Target, UPF0235 protein A3G31_00635 from Bacteria: MQKTLLKIKVTPRSSKNEVKELSDGVLRIRLTSPPTEGKANEHLVKFLAEIFNIKKSDIRIVSGFKSREKLVEISAKSIQIPTIKKV

Starting antibody Fv, numbered sequentially along each chain: VH: QVQLQQSGAELAKPGASVNLSCKASGYTFTNYPMHWVKQRPGQGLEWIGYILAVLNLMSYNQQFKDKATLTADKSSSTAYMQLSRLTYEDSSVYYCARTRKPFYESNPGLGVWGTGTTVTVSS VL: DVLMTQIPLSLPVSLGDQASISCRSSQNLVNFAGINLLEWYLQKPGQSPKLLIYKASNRASGVPDRFSGSGSGTDFTLKISRVEAEDLGVYYCFQSLKLPYTFGSGTKLEIK

The two are predicted to dock like this:
Amino acid sequence: MQKTLLKIKVTPRSSKNEVKELSDGVLRIRLTSPPTEGKANEHLVKFLAEIFNIKKSDIRIVSGFKSREKLVEISAKSIQIPTIKKV
Amino acid sequence: QVQLQQSGAELAKPGASVNLSCKASGYTFTNYPMHWVKQRPGQGLEWIGYILAVLNLMSYNQQFKDKATLTADKSSSTAYMQLSRLTYEDSSVYYCARTRKPFYESNPGLGVWGTGTTVTVSS
Amino acid sequence: DVLMTQIPLSLPVSLGDQASISCRSSQNLVNFAGINLLEWYLQKPGQSPKLLIYKASNRASGVPDRFSGSGSGTDFTLKISRVEAEDLGVYYCFQSLKLPYTFGSGTKLEIK
């Protein structure tokens, strides 16, 4: 099964959940959750599941549990919604 | 195999808007940021911004945030740039360009370029 | 914004000459993994830009080995060991580390 590694930098205690920026393969994500490890990590997994339309079980934080900088593994066939007509 | 087909030349009057298109083929459109670049006649290249369709994520050079609007249609694999309130200084060739690698890899360059769309603003 | 300064702005050559183009950035272009996010593009007359070099020194697919990129941090060089007619055009450096991304002003490689 395909595995994709995402580099994520989290800013907790934000006014809304959003993907703020992509630069150099790093997604900068703002979350409303408190910065505590358990709540921020749980919220991140929920948010990623929503925006990539995948199950939470397909998402695993592999490093950076106590850090704003996290490496997240996606174990899903695709992290996109296929919408392409053949040209 | 990978191709970016840009729409044809535009002739517009000052104050008007134009919508430029960049149709992608041969790859997974939504996972690669699509960049837009401006080149005035005889001048250098200016980075406008990108759109990453899978996340509907856009980034703009500050100089263009009130000029350009980037959108994408996932079903047709087409990126769009709308230029608004045209002035003579908007007369340029506009390129779309795709990164070499998907968004989750380090940014390794703009490996695929469209042929450019010439916009001429004339009264 | 990161300012990209190219020297020279115009580089007249004879075919077969070695050419050297300098690019200096106002900020360090090394990312978290130690990689320089500096690229070189060639725009031949009447054509779209084409990627030559990425990560400061890696040649893009189909680029002849007479092109080489070097440098690190803020100072970068593109060299062409023996200029051919197809190499004429305008060369741009480009930083892709920090938004907004920025091009250098360009170096026109032209026949003496």
């Amino acid at each position: 099964m395909q595995k994709t590694l995402l580099k994520i930098k989290v800013t907790p205690r934000s006014s809304k959940n959003e993907v703020k920026e992509l630069s150099d393969g790093v997604l900068r994500i703002r979350l409303t959750s408190p910065p505590t490890e358990g709540k921020a990590n749980e919220h991140l997994v929920k948010f990623l599941a929503e925006i990539f339309n995948i199950k939470k079980s397909d998402i695993r934080i592999v490093s950076g549990f106590k850090s704003r900088e996290k490496l997240v593994e996606i174990s899903a066939k695709s992290i996109q919604i296929p919408t392409i007509k053949k040209v | 195999q990978v191709q970016l087909q840009q729409s044809g030349a535009e002739l517009a009057k000052p104050g008007a808007s134009v919508n430029l298109s960049c149709k992608a083929s041969g790859y997974t459109f939504t996972n690669y940021p699509m960049h837009w670049v401006k080149q005035r006649p005889g001048q250098g290249l200016e980075w406008i911004g990108y759109i990453l369709a899978v996340l509907n994520l856009m980034s703009y050079n500050q100089q263009f945030k009130d000029k350009a609007t980037l959108t994408a249609d996932k079903s047709s694999s087409t990126a769009y740039m709308q230029l608004s309130r045209l002035t003579y200084e908007d007369s340029s060739v506009y390129y779309c360009a795709r990164t070499r690698k998907p968004f989750y890899e380090s940014n390794p360059g703009l490996g695929v370029w469209g042929t450019g769309t010439t916009v001429t603003v004339s009264s | 914004d990161v300012l990209m300064t190219q020297i020279p702005l115009s580089l007249p050559v004879s075919l077969g000459d070695q050419a050297s183009i300098s690019c200096r950035s106002s900020q360090n272009l090394v990312n978290f993994a130690g990689i320089n996010l500096l690229e070189w593009y060639l725009q031949k007359p009447g054509q779209s830009p084409k990627l030559l070099i990425y990560k400061a020194s890696n040649r893009a697919s189909g680029v002849p080995d007479r092109f080489s990129g070097s440098g690190s941090g803020t100072d970068f060089t593109l060299k062409i060991s023996r200029v051919e007619a197809e190499d004429l055009g305008v060369y741009y450096c480009f930083q892709s580390l920090k938004l907004p991304y920025t091009f250098g002003s360009g170096t026109k490689l032209e026949i003496k």

The structures and effects on binding described here all came from computation, and none was measured in an experiment.

## Variant 1: heavy-chain L57W

Heavy-chain L57W, in CDR-H2, sharply reduced predicted binding. Leu57 had rested against Val19, Glu21 and Leu22, along one strand of the target. With tryptophan in its place, the complex could not be modelled reliably. The rigid indole ring was probably too large for a space that had accommodated leucine. The starting design remained the parent sequence.

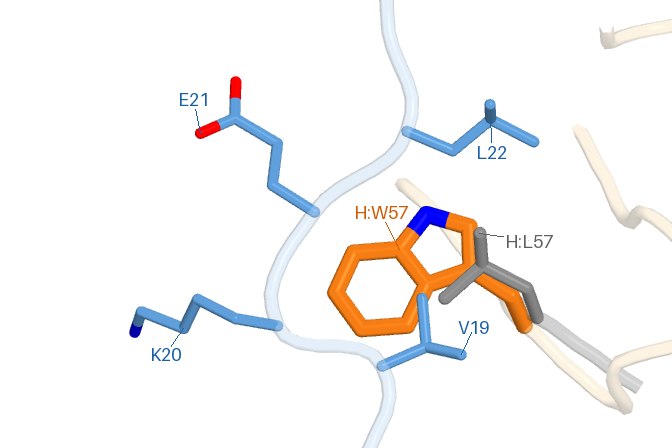
Heavy-chain L57W, with the old side chain in gray, the new one in orange, and target Val19, Lys20, Glu21 and Leu22 in blue. The close-ups each come from a single predicted structure, whose polar contacts are dashed; the text follows the consensus of the predictions, so the two can differ.

## Variant 2: heavy-chain M58Q

The CDR-H2 edit M58Q was computed to be favorable. Neither methionine nor glutamine at heavy-chain position 58 made a lasting contact with the target, although heavy-chain Ser106, over in CDR-H3, now lay against target Asp24. Glutamine is a more polar side chain of similar length and may have suited the loop's surroundings better, but the contacts offered no direct explanation. M58Q entered the parent sequence.

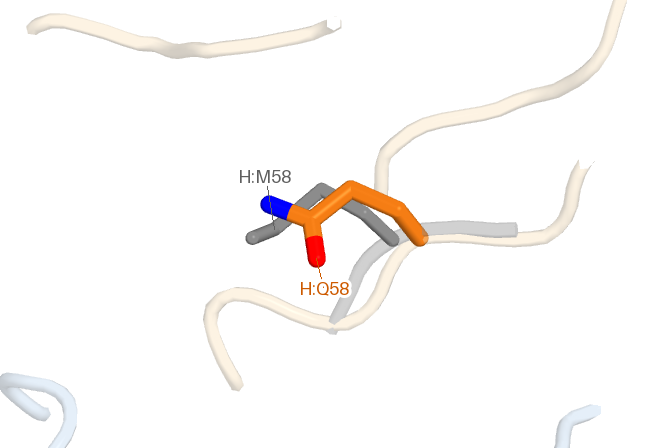
Heavy-chain M58Q, with no target residue near enough to be drawn.

## Variant 3: heavy-chain N56D and N107G

With heavy-chain N56D in CDR-H2 and N107G in CDR-H3, predicted binding was improved. Asn56 had only grazed target Ile84, and aspartate made no persistent contact. Position 107 stayed at the fringe of target Asp24 as either asparagine or glycine, while heavy-chain Ser106 stopped packing against that aspartate.

No new contact accounted for the gain. The added negative charge may have complemented this lysine-rich target, or glycine may have let CDR-H3 bend more comfortably, but the two edits were not tested apart. Both were carried forward.

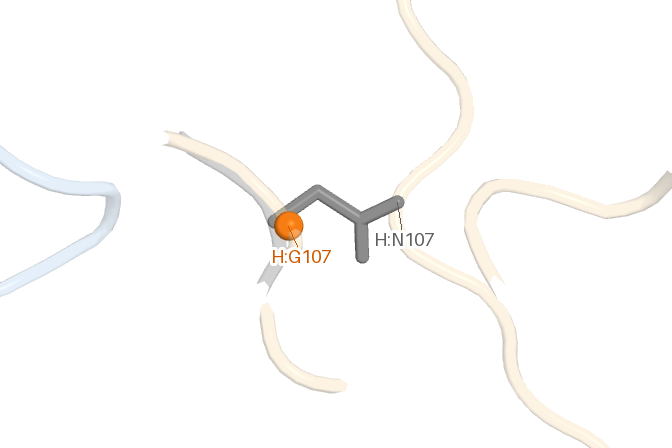
Heavy-chain N107G, with no target residue within drawing range.

## Variant 4: heavy-chain Y104D and E105A

Pairing Y104D with E105A in heavy-chain CDR-H3 was computed to be strongly unfavorable. Tyr104 had covered target Thr4 and Leu6 and formed a hydrogen bond to target Lys7 through its own backbone, whereas Glu105 had merely brushed target Gly25. The variant gave no dependable binding arrangement.

Replacing a broad aromatic ring with a short, charged group beside a leucine was the likelier cause, though a contribution from E105A could not be excluded. Neither edit was kept.

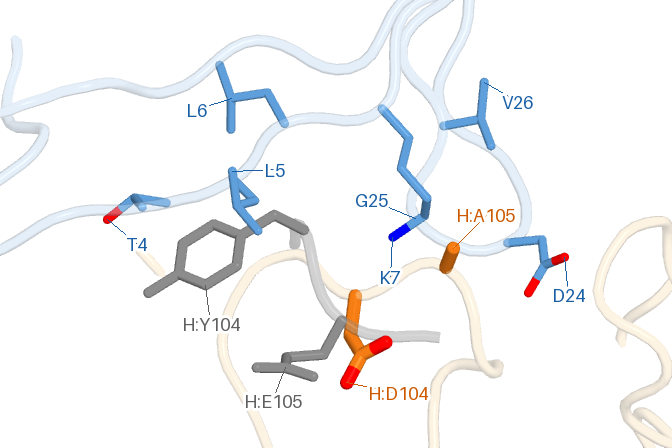
Heavy-chain Y104D and E105A laid onto the parent's pose, with target Thr4 to Lys7 and Asp24 to Val26.

## Variant 5: heavy-chain T28S

Predicted binding was essentially unchanged by heavy-chain T28S. This CDR-H1 threonine had touched target Gln80 in the starting design, but in the current parent it had no consistent contact, and neither did serine. The missing methyl group apparently had little to do at the interface. The parent retained Thr28.

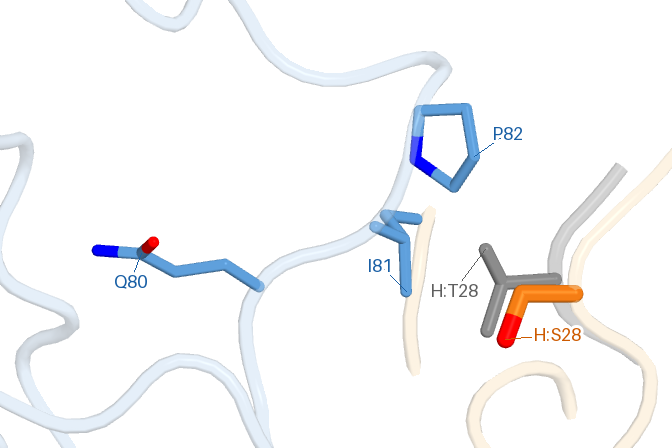
Heavy-chain T28S near target Gln80, Ile81 and Pro82.

## Variant 6: heavy-chain L57Y

Heavy-chain L57Y greatly reduced predicted binding. Tyrosine preserved the leucine's contacts with target Val19, Glu21 and Leu22, and added a hydrogen bond to the Leu22 backbone. Its neighbors fared less well. Heavy-chain Leu52 came against target Leu22, but heavy-chain Tyr50 lost its packing there, and heavy-chain Leu55 and Phe103 both lost contact with target Leu27.

As with tryptophan, an aromatic ring seemed too bulky here. It probably loosened the surrounding hydrophobic cluster by more than a hydrogen bond could repay. Leu57 stayed.

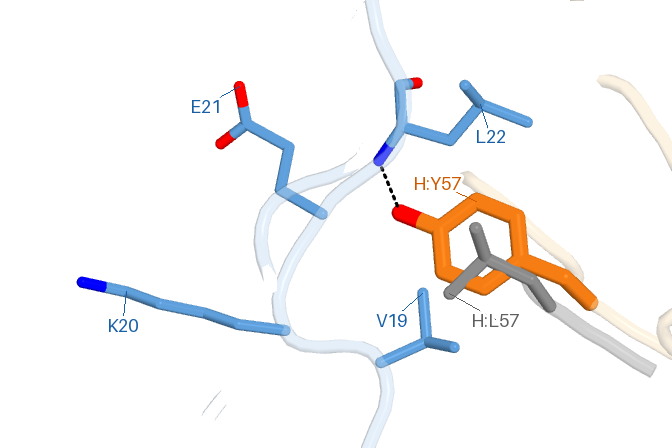
Heavy-chain L57Y beside target Val19, Lys20, Glu21 and Leu22.

## Variant 7: light-chain L37A

The CDR-L1 edit L37A was computed to be highly unfavorable. Light-chain Leu37 had leaned against Asp24 in a target loop, and alanine was too short to do the same. A hydrogen bond from heavy-chain Ser106 to Asp24, present in the parent, also disappeared. New contacts formed between heavy-chain Tyr104 and target Ile79, light-chain Phe32 and target Val26, and light-chain Leu97 and target Asp24, but they did not compensate.

The leucine may have held the aspartate in position for its polar partners, a role that nonpolar side chains can play even beside a charged residue. The edit was dropped.

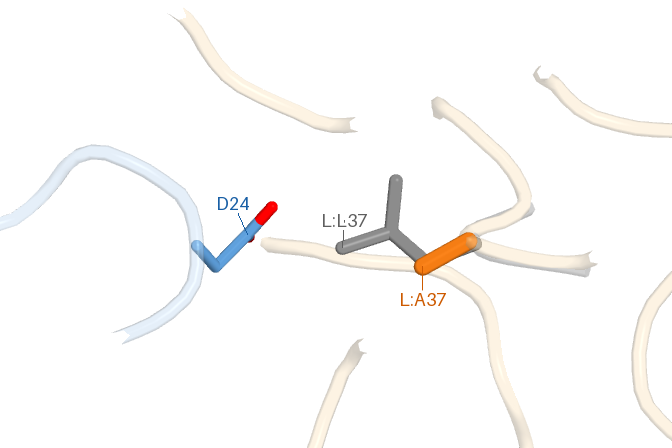
Light-chain L37A next to target Asp24.

## Variant 8: heavy-chain Y104T and G107Y

When heavy-chain Y104T and G107Y were made together in CDR-H3, predicted binding was reduced. Threonine still reached target Thr4 but gave up the tyrosine's contact with target Leu6 and its backbone hydrogen bond to target Lys7. Tyr107 formed a backbone hydrogen bond to target Asp24, which glycine had only skimmed. Meanwhile, heavy-chain Ser106 lost its hydrogen bond to Asp24, light-chain Asn31 lost its packing there, and light-chain Leu99 parted from target Ser23.

Both variants that removed Tyr104 had fared poorly, suggesting a need for a large side chain over target Leu6, although each carried a second edit. The parent sequence stood.

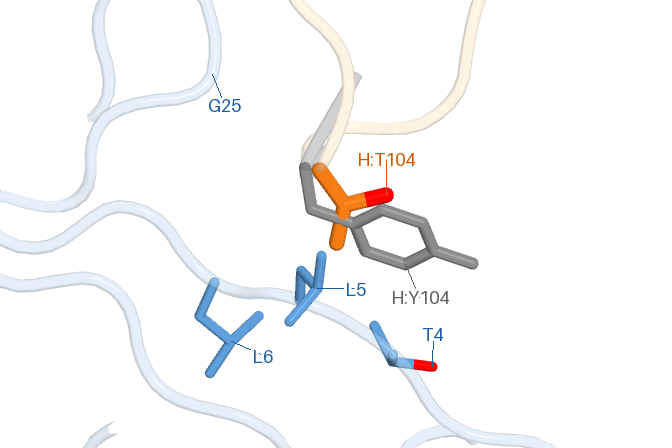
Heavy-chain Y104T with target Thr4, Leu5, Leu6 and Gly25.

## Variant 9: heavy-chain V54L

Heavy-chain V54L, in CDR-H2, improved predicted binding. Valine had scarcely reached Phe52, on a target helix, whereas the longer leucine settled against it. The extra carbon probably extended the hydrophobic cluster in which heavy-chain Leu55 and Phe103 already met that phenylalanine. The gain came despite the loss of a hydrogen bond from the backbone of light-chain Leu97 to target Ser23. V54L joined the parent sequence.

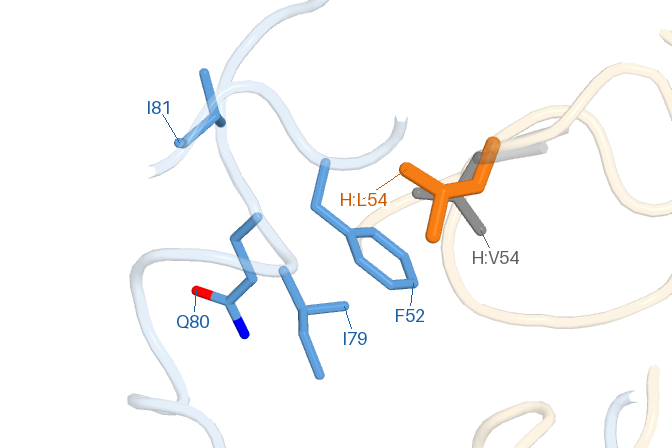
Heavy-chain V54L with target Phe52, Ile79, Gln80 and Ile81.

## Variant 10: heavy-chain L55F and S106Q

The combination of heavy-chain L55F in CDR-H2 and S106Q in CDR-H3 was computed to be unfavorable. Leu55 had nestled among target Val19, Leu27, Ile51 and Phe52, of which phenylalanine kept only Val19 and Ile51. Gln106 bonded to the backbone of target Leu5 in place of the serine's hydrogen bond to target Asp24.

The antibody also shifted on the target. Heavy-chain Leu54 left target Phe52, heavy-chain Phe103 left target Leu6, and heavy-chain Leu57 traded target Val19 for Lys20. Heavy-chain Thr28 met target Thr83, and the backbone of heavy-chain Gly107 bonded to Asp24. These peripheral gains seemed a poor exchange for hydrophobic packing, but either edit could have driven the shift. Both were discarded.

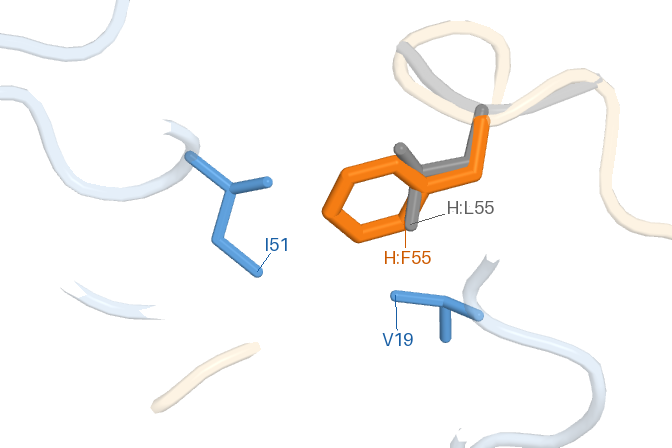
Heavy-chain L55F with target Val19 and Ile51, the parent laid onto the variant's pose.

## Variant 11: heavy-chain K101G and P108G

Heavy-chain K101G and P108G together left predicted binding about the same. Neither CDR-H3 position engaged the target consistently before or after the change. Glycines can loosen a loop, but removing this charge and this proline ring had no evident net effect. The pair was not adopted.

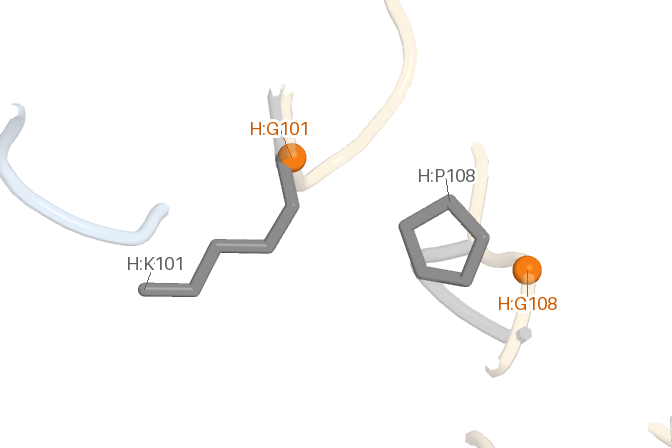
Heavy-chain P108G and K101G, with the parent laid onto the variant's pose and no target residue close enough to show.

## Variant 12: heavy-chain L57N and S106G

Predicted binding was severely reduced by heavy-chain L57N with S106G. In the parent, Leu57 lay along target Val19, Glu21 and Leu22, and Ser106 hydrogen-bonded to target Asp24. The variant could not be placed on the target with any certainty. Asparagine is near leucine in size but polar, and glycine has no hydroxyl, so both contact sites plausibly suffered, in unknown proportions. The parent was retained.

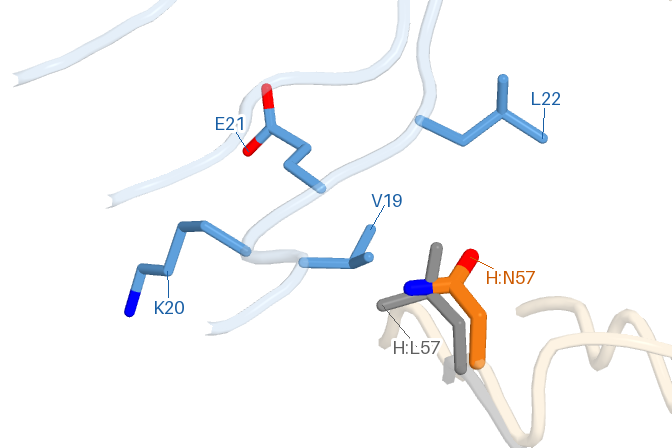
Heavy-chain L57N laid onto the parent's pose, beside target Val19, Lys20, Glu21 and Leu22.

## Variant 13: heavy-chain K101G

On its own, heavy-chain K101G was computed to be neutral. Position 101 again stayed out of regular contact with the target. Heavy-chain Asn31 gained a hydrogen bond to the backbone of target Gln80, and heavy-chain Tyr104 reached target Ile81, but neither brought a discernible benefit. Lys101 remained in the parent.

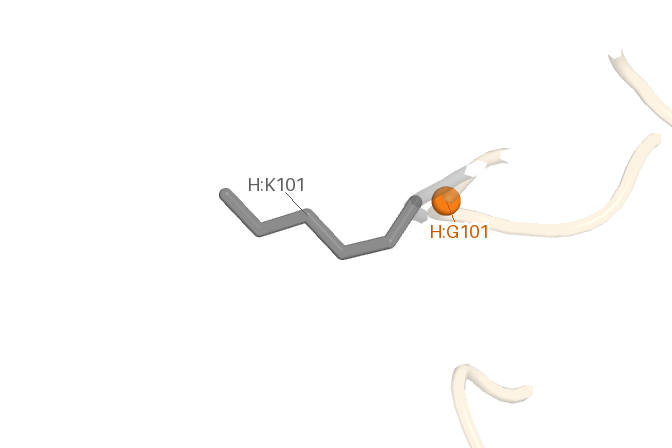
Heavy-chain K101G, with no target residue near enough to appear.

## Variant 14: heavy-chain L57Q and F103L

Heavy-chain L57Q with F103L was computed to be very unfavorable. Phe103, in CDR-H3, had sat among target Leu6, Leu22, Leu27, Phe52 and Ile79, where strands and helices come together, with Leu57 nearby on target Val19, Glu21 and Leu22. No trustworthy model of the complex emerged after the edits.

Leucine may have underfilled the phenylalanine's site, while glutamine put a polar amide against nonpolar side chains. Since every replacement of Leu57 had accompanied a large loss, the cost of F103L itself remained uncertain. Neither edit went forward.

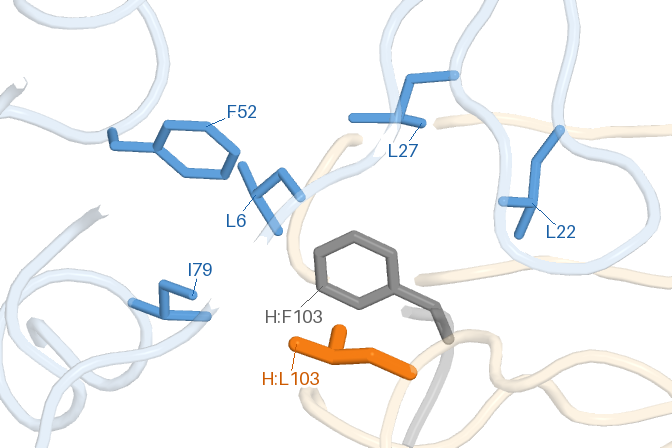
Heavy-chain F103L laid onto the parent's pose, among target Leu6, Leu22, Leu27, Phe52 and Ile79.

## Variant 15: light-chain A33E

With light-chain A33E in CDR-L1, predicted binding was effectively unchanged. Alanine had made no sustained contact, and glutamate only just reached target Lys7. Elsewhere, heavy-chain Leu54 picked up target Ile81. The opposite charges formed no stable salt bridge, perhaps because flexible side chains at an interface edge are well satisfied by water. Ala33 was kept.

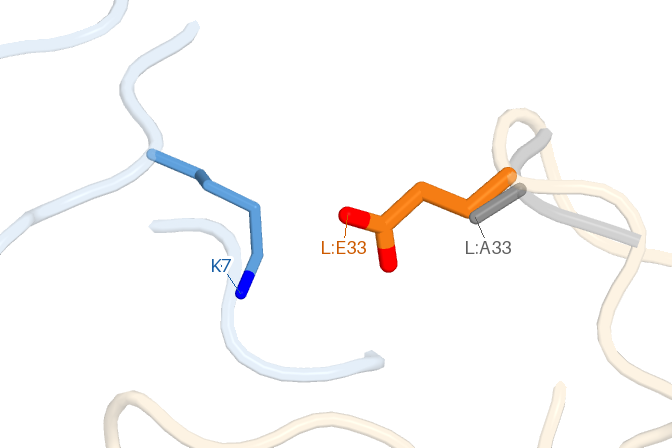
Light-chain A33E near target Lys7.

## Variant 16: heavy-chain P108G

Heavy-chain P108G alone made no appreciable difference to predicted binding. Neither proline nor glycine held a contact with the target. Heavy-chain Asn31 bonded to the backbone of target Ile79, and heavy-chain Ser106 and light-chain Leu97 pressed against target Asp24, without a net gain. The proline thus appeared dispensable, but the parent was left as it was.

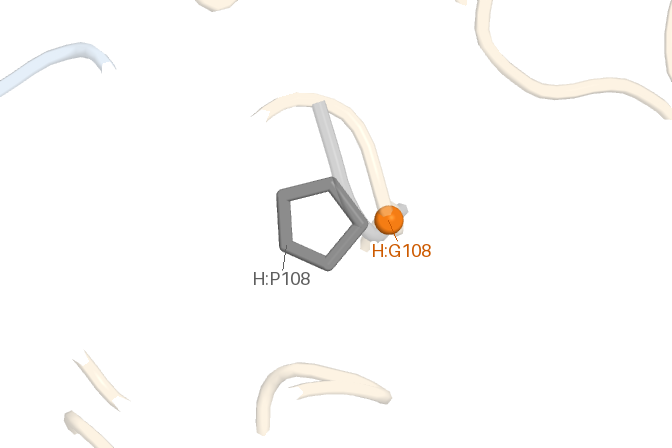
Heavy-chain P108G, with no target residue close enough to be included.

## Variant 17: heavy-chain S106H

Predicted binding was reduced by heavy-chain S106H. Histidine kept a hydrogen bond to target Asp24, added another to its backbone and packed against it. The backbone of light-chain Leu97 also regained its bond to target Ser23. However, heavy-chain Tyr104 lost its backbone hydrogen bond to target Lys7.

Accommodating the larger ring may have pulled CDR-H3 out of its preferred alignment, so that richer local contacts came at the loop's expense. Ser106 was retained.

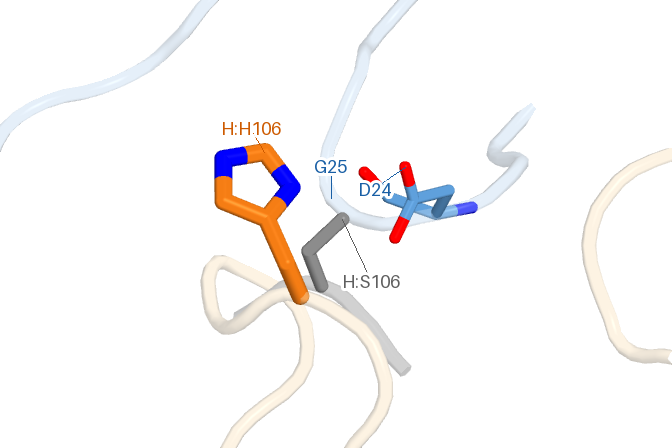
Heavy-chain S106H beside target Asp24 and Gly25.

## The final design

The best design was variant 9, carrying heavy-chain V54L, N56D, M58Q and N107G. Its predicted binding was greatly improved over the starting design, and its interface was modelled with confidence.

Final sequence: VH: QVQLQQSGAELAKPGASVNLSCKASGYTFTNYPMHWVKQRPGQGLEWIGYILALLDLQSYNQQFKDKATLTADKSSSTAYMQLSRLTYEDSSVYYCARTRKPFYESGPGLGVWGTGTTVTVSS VL: DVLMTQIPLSLPVSLGDQASISCRSSQNLVNFAGINLLEWYLQKPGQSPKLLIYKASNRASGVPDRFSGSGSGTDFTLKISRVEAEDLGVYYCFQSLKLPYTFGSGTKLEIK

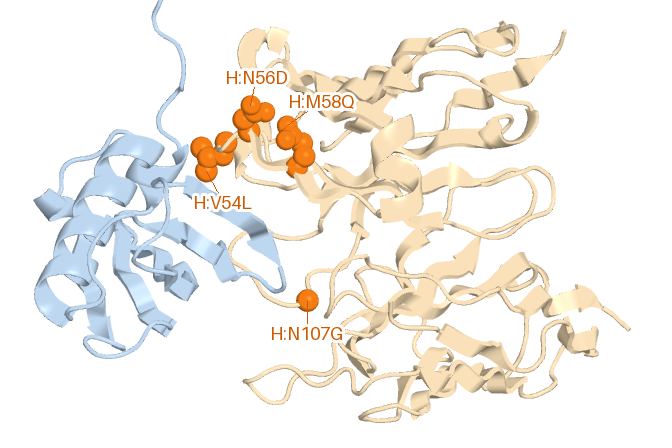
The whole final complex, with the target in pale blue, the antibody in pale orange, and side chains that differ from the start as orange spheres.

## What the predictions favored

The predictions favored close hydrophobic packing over target Leu6, Val19, Leu22, Leu27, Ile51, Phe52 and Ile79. Heavy-chain Phe103 and Leu55 filled the center, with Leu54 on target Phe52 and Leu57 along the Val19 strand. Leucine outperformed valine at position 54, and both tyrosine and tryptophan at position 57. Aromatic residues at heavy-chain 103 and 104 also appeared preferable, the latter covering target Thr4 and Leu6, though that evidence came from paired edits.

Target Asp24 formed a second anchor, best served by compact hydrogen-bond donors, heavy-chain Ser106 and light-chain Asn31, with light-chain Leu37 alongside. Heavy-chain Tyr50 bonded to the target Leu22 backbone and heavy-chain Lys74 to target Thr83, while light-chain Phe32 met target Lys7 and light-chain Leu99 met target Glu21 and Ser23. None of these last positions was varied. Heavy-chain Gln58 and the Asp56/Gly107 pair were favored for reasons the contacts did not reveal, and the edits at heavy-chain 28, 101 and 108 and light-chain 33 mattered little.

The predictions argued against aromatic bulk at heavy-chain 57, histidine at heavy-chain 106 and trimming light-chain Leu37 to alanine. Less directly, they disfavored polar residues at heavy-chain 57, phenylalanine at heavy-chain 55, and smaller side chains at heavy-chain 103 and 104. Above all, they favored preserving the fit of the hydrophobic cluster and the Asp24 anchor over adding a hydrogen bond that disturbed its neighbors.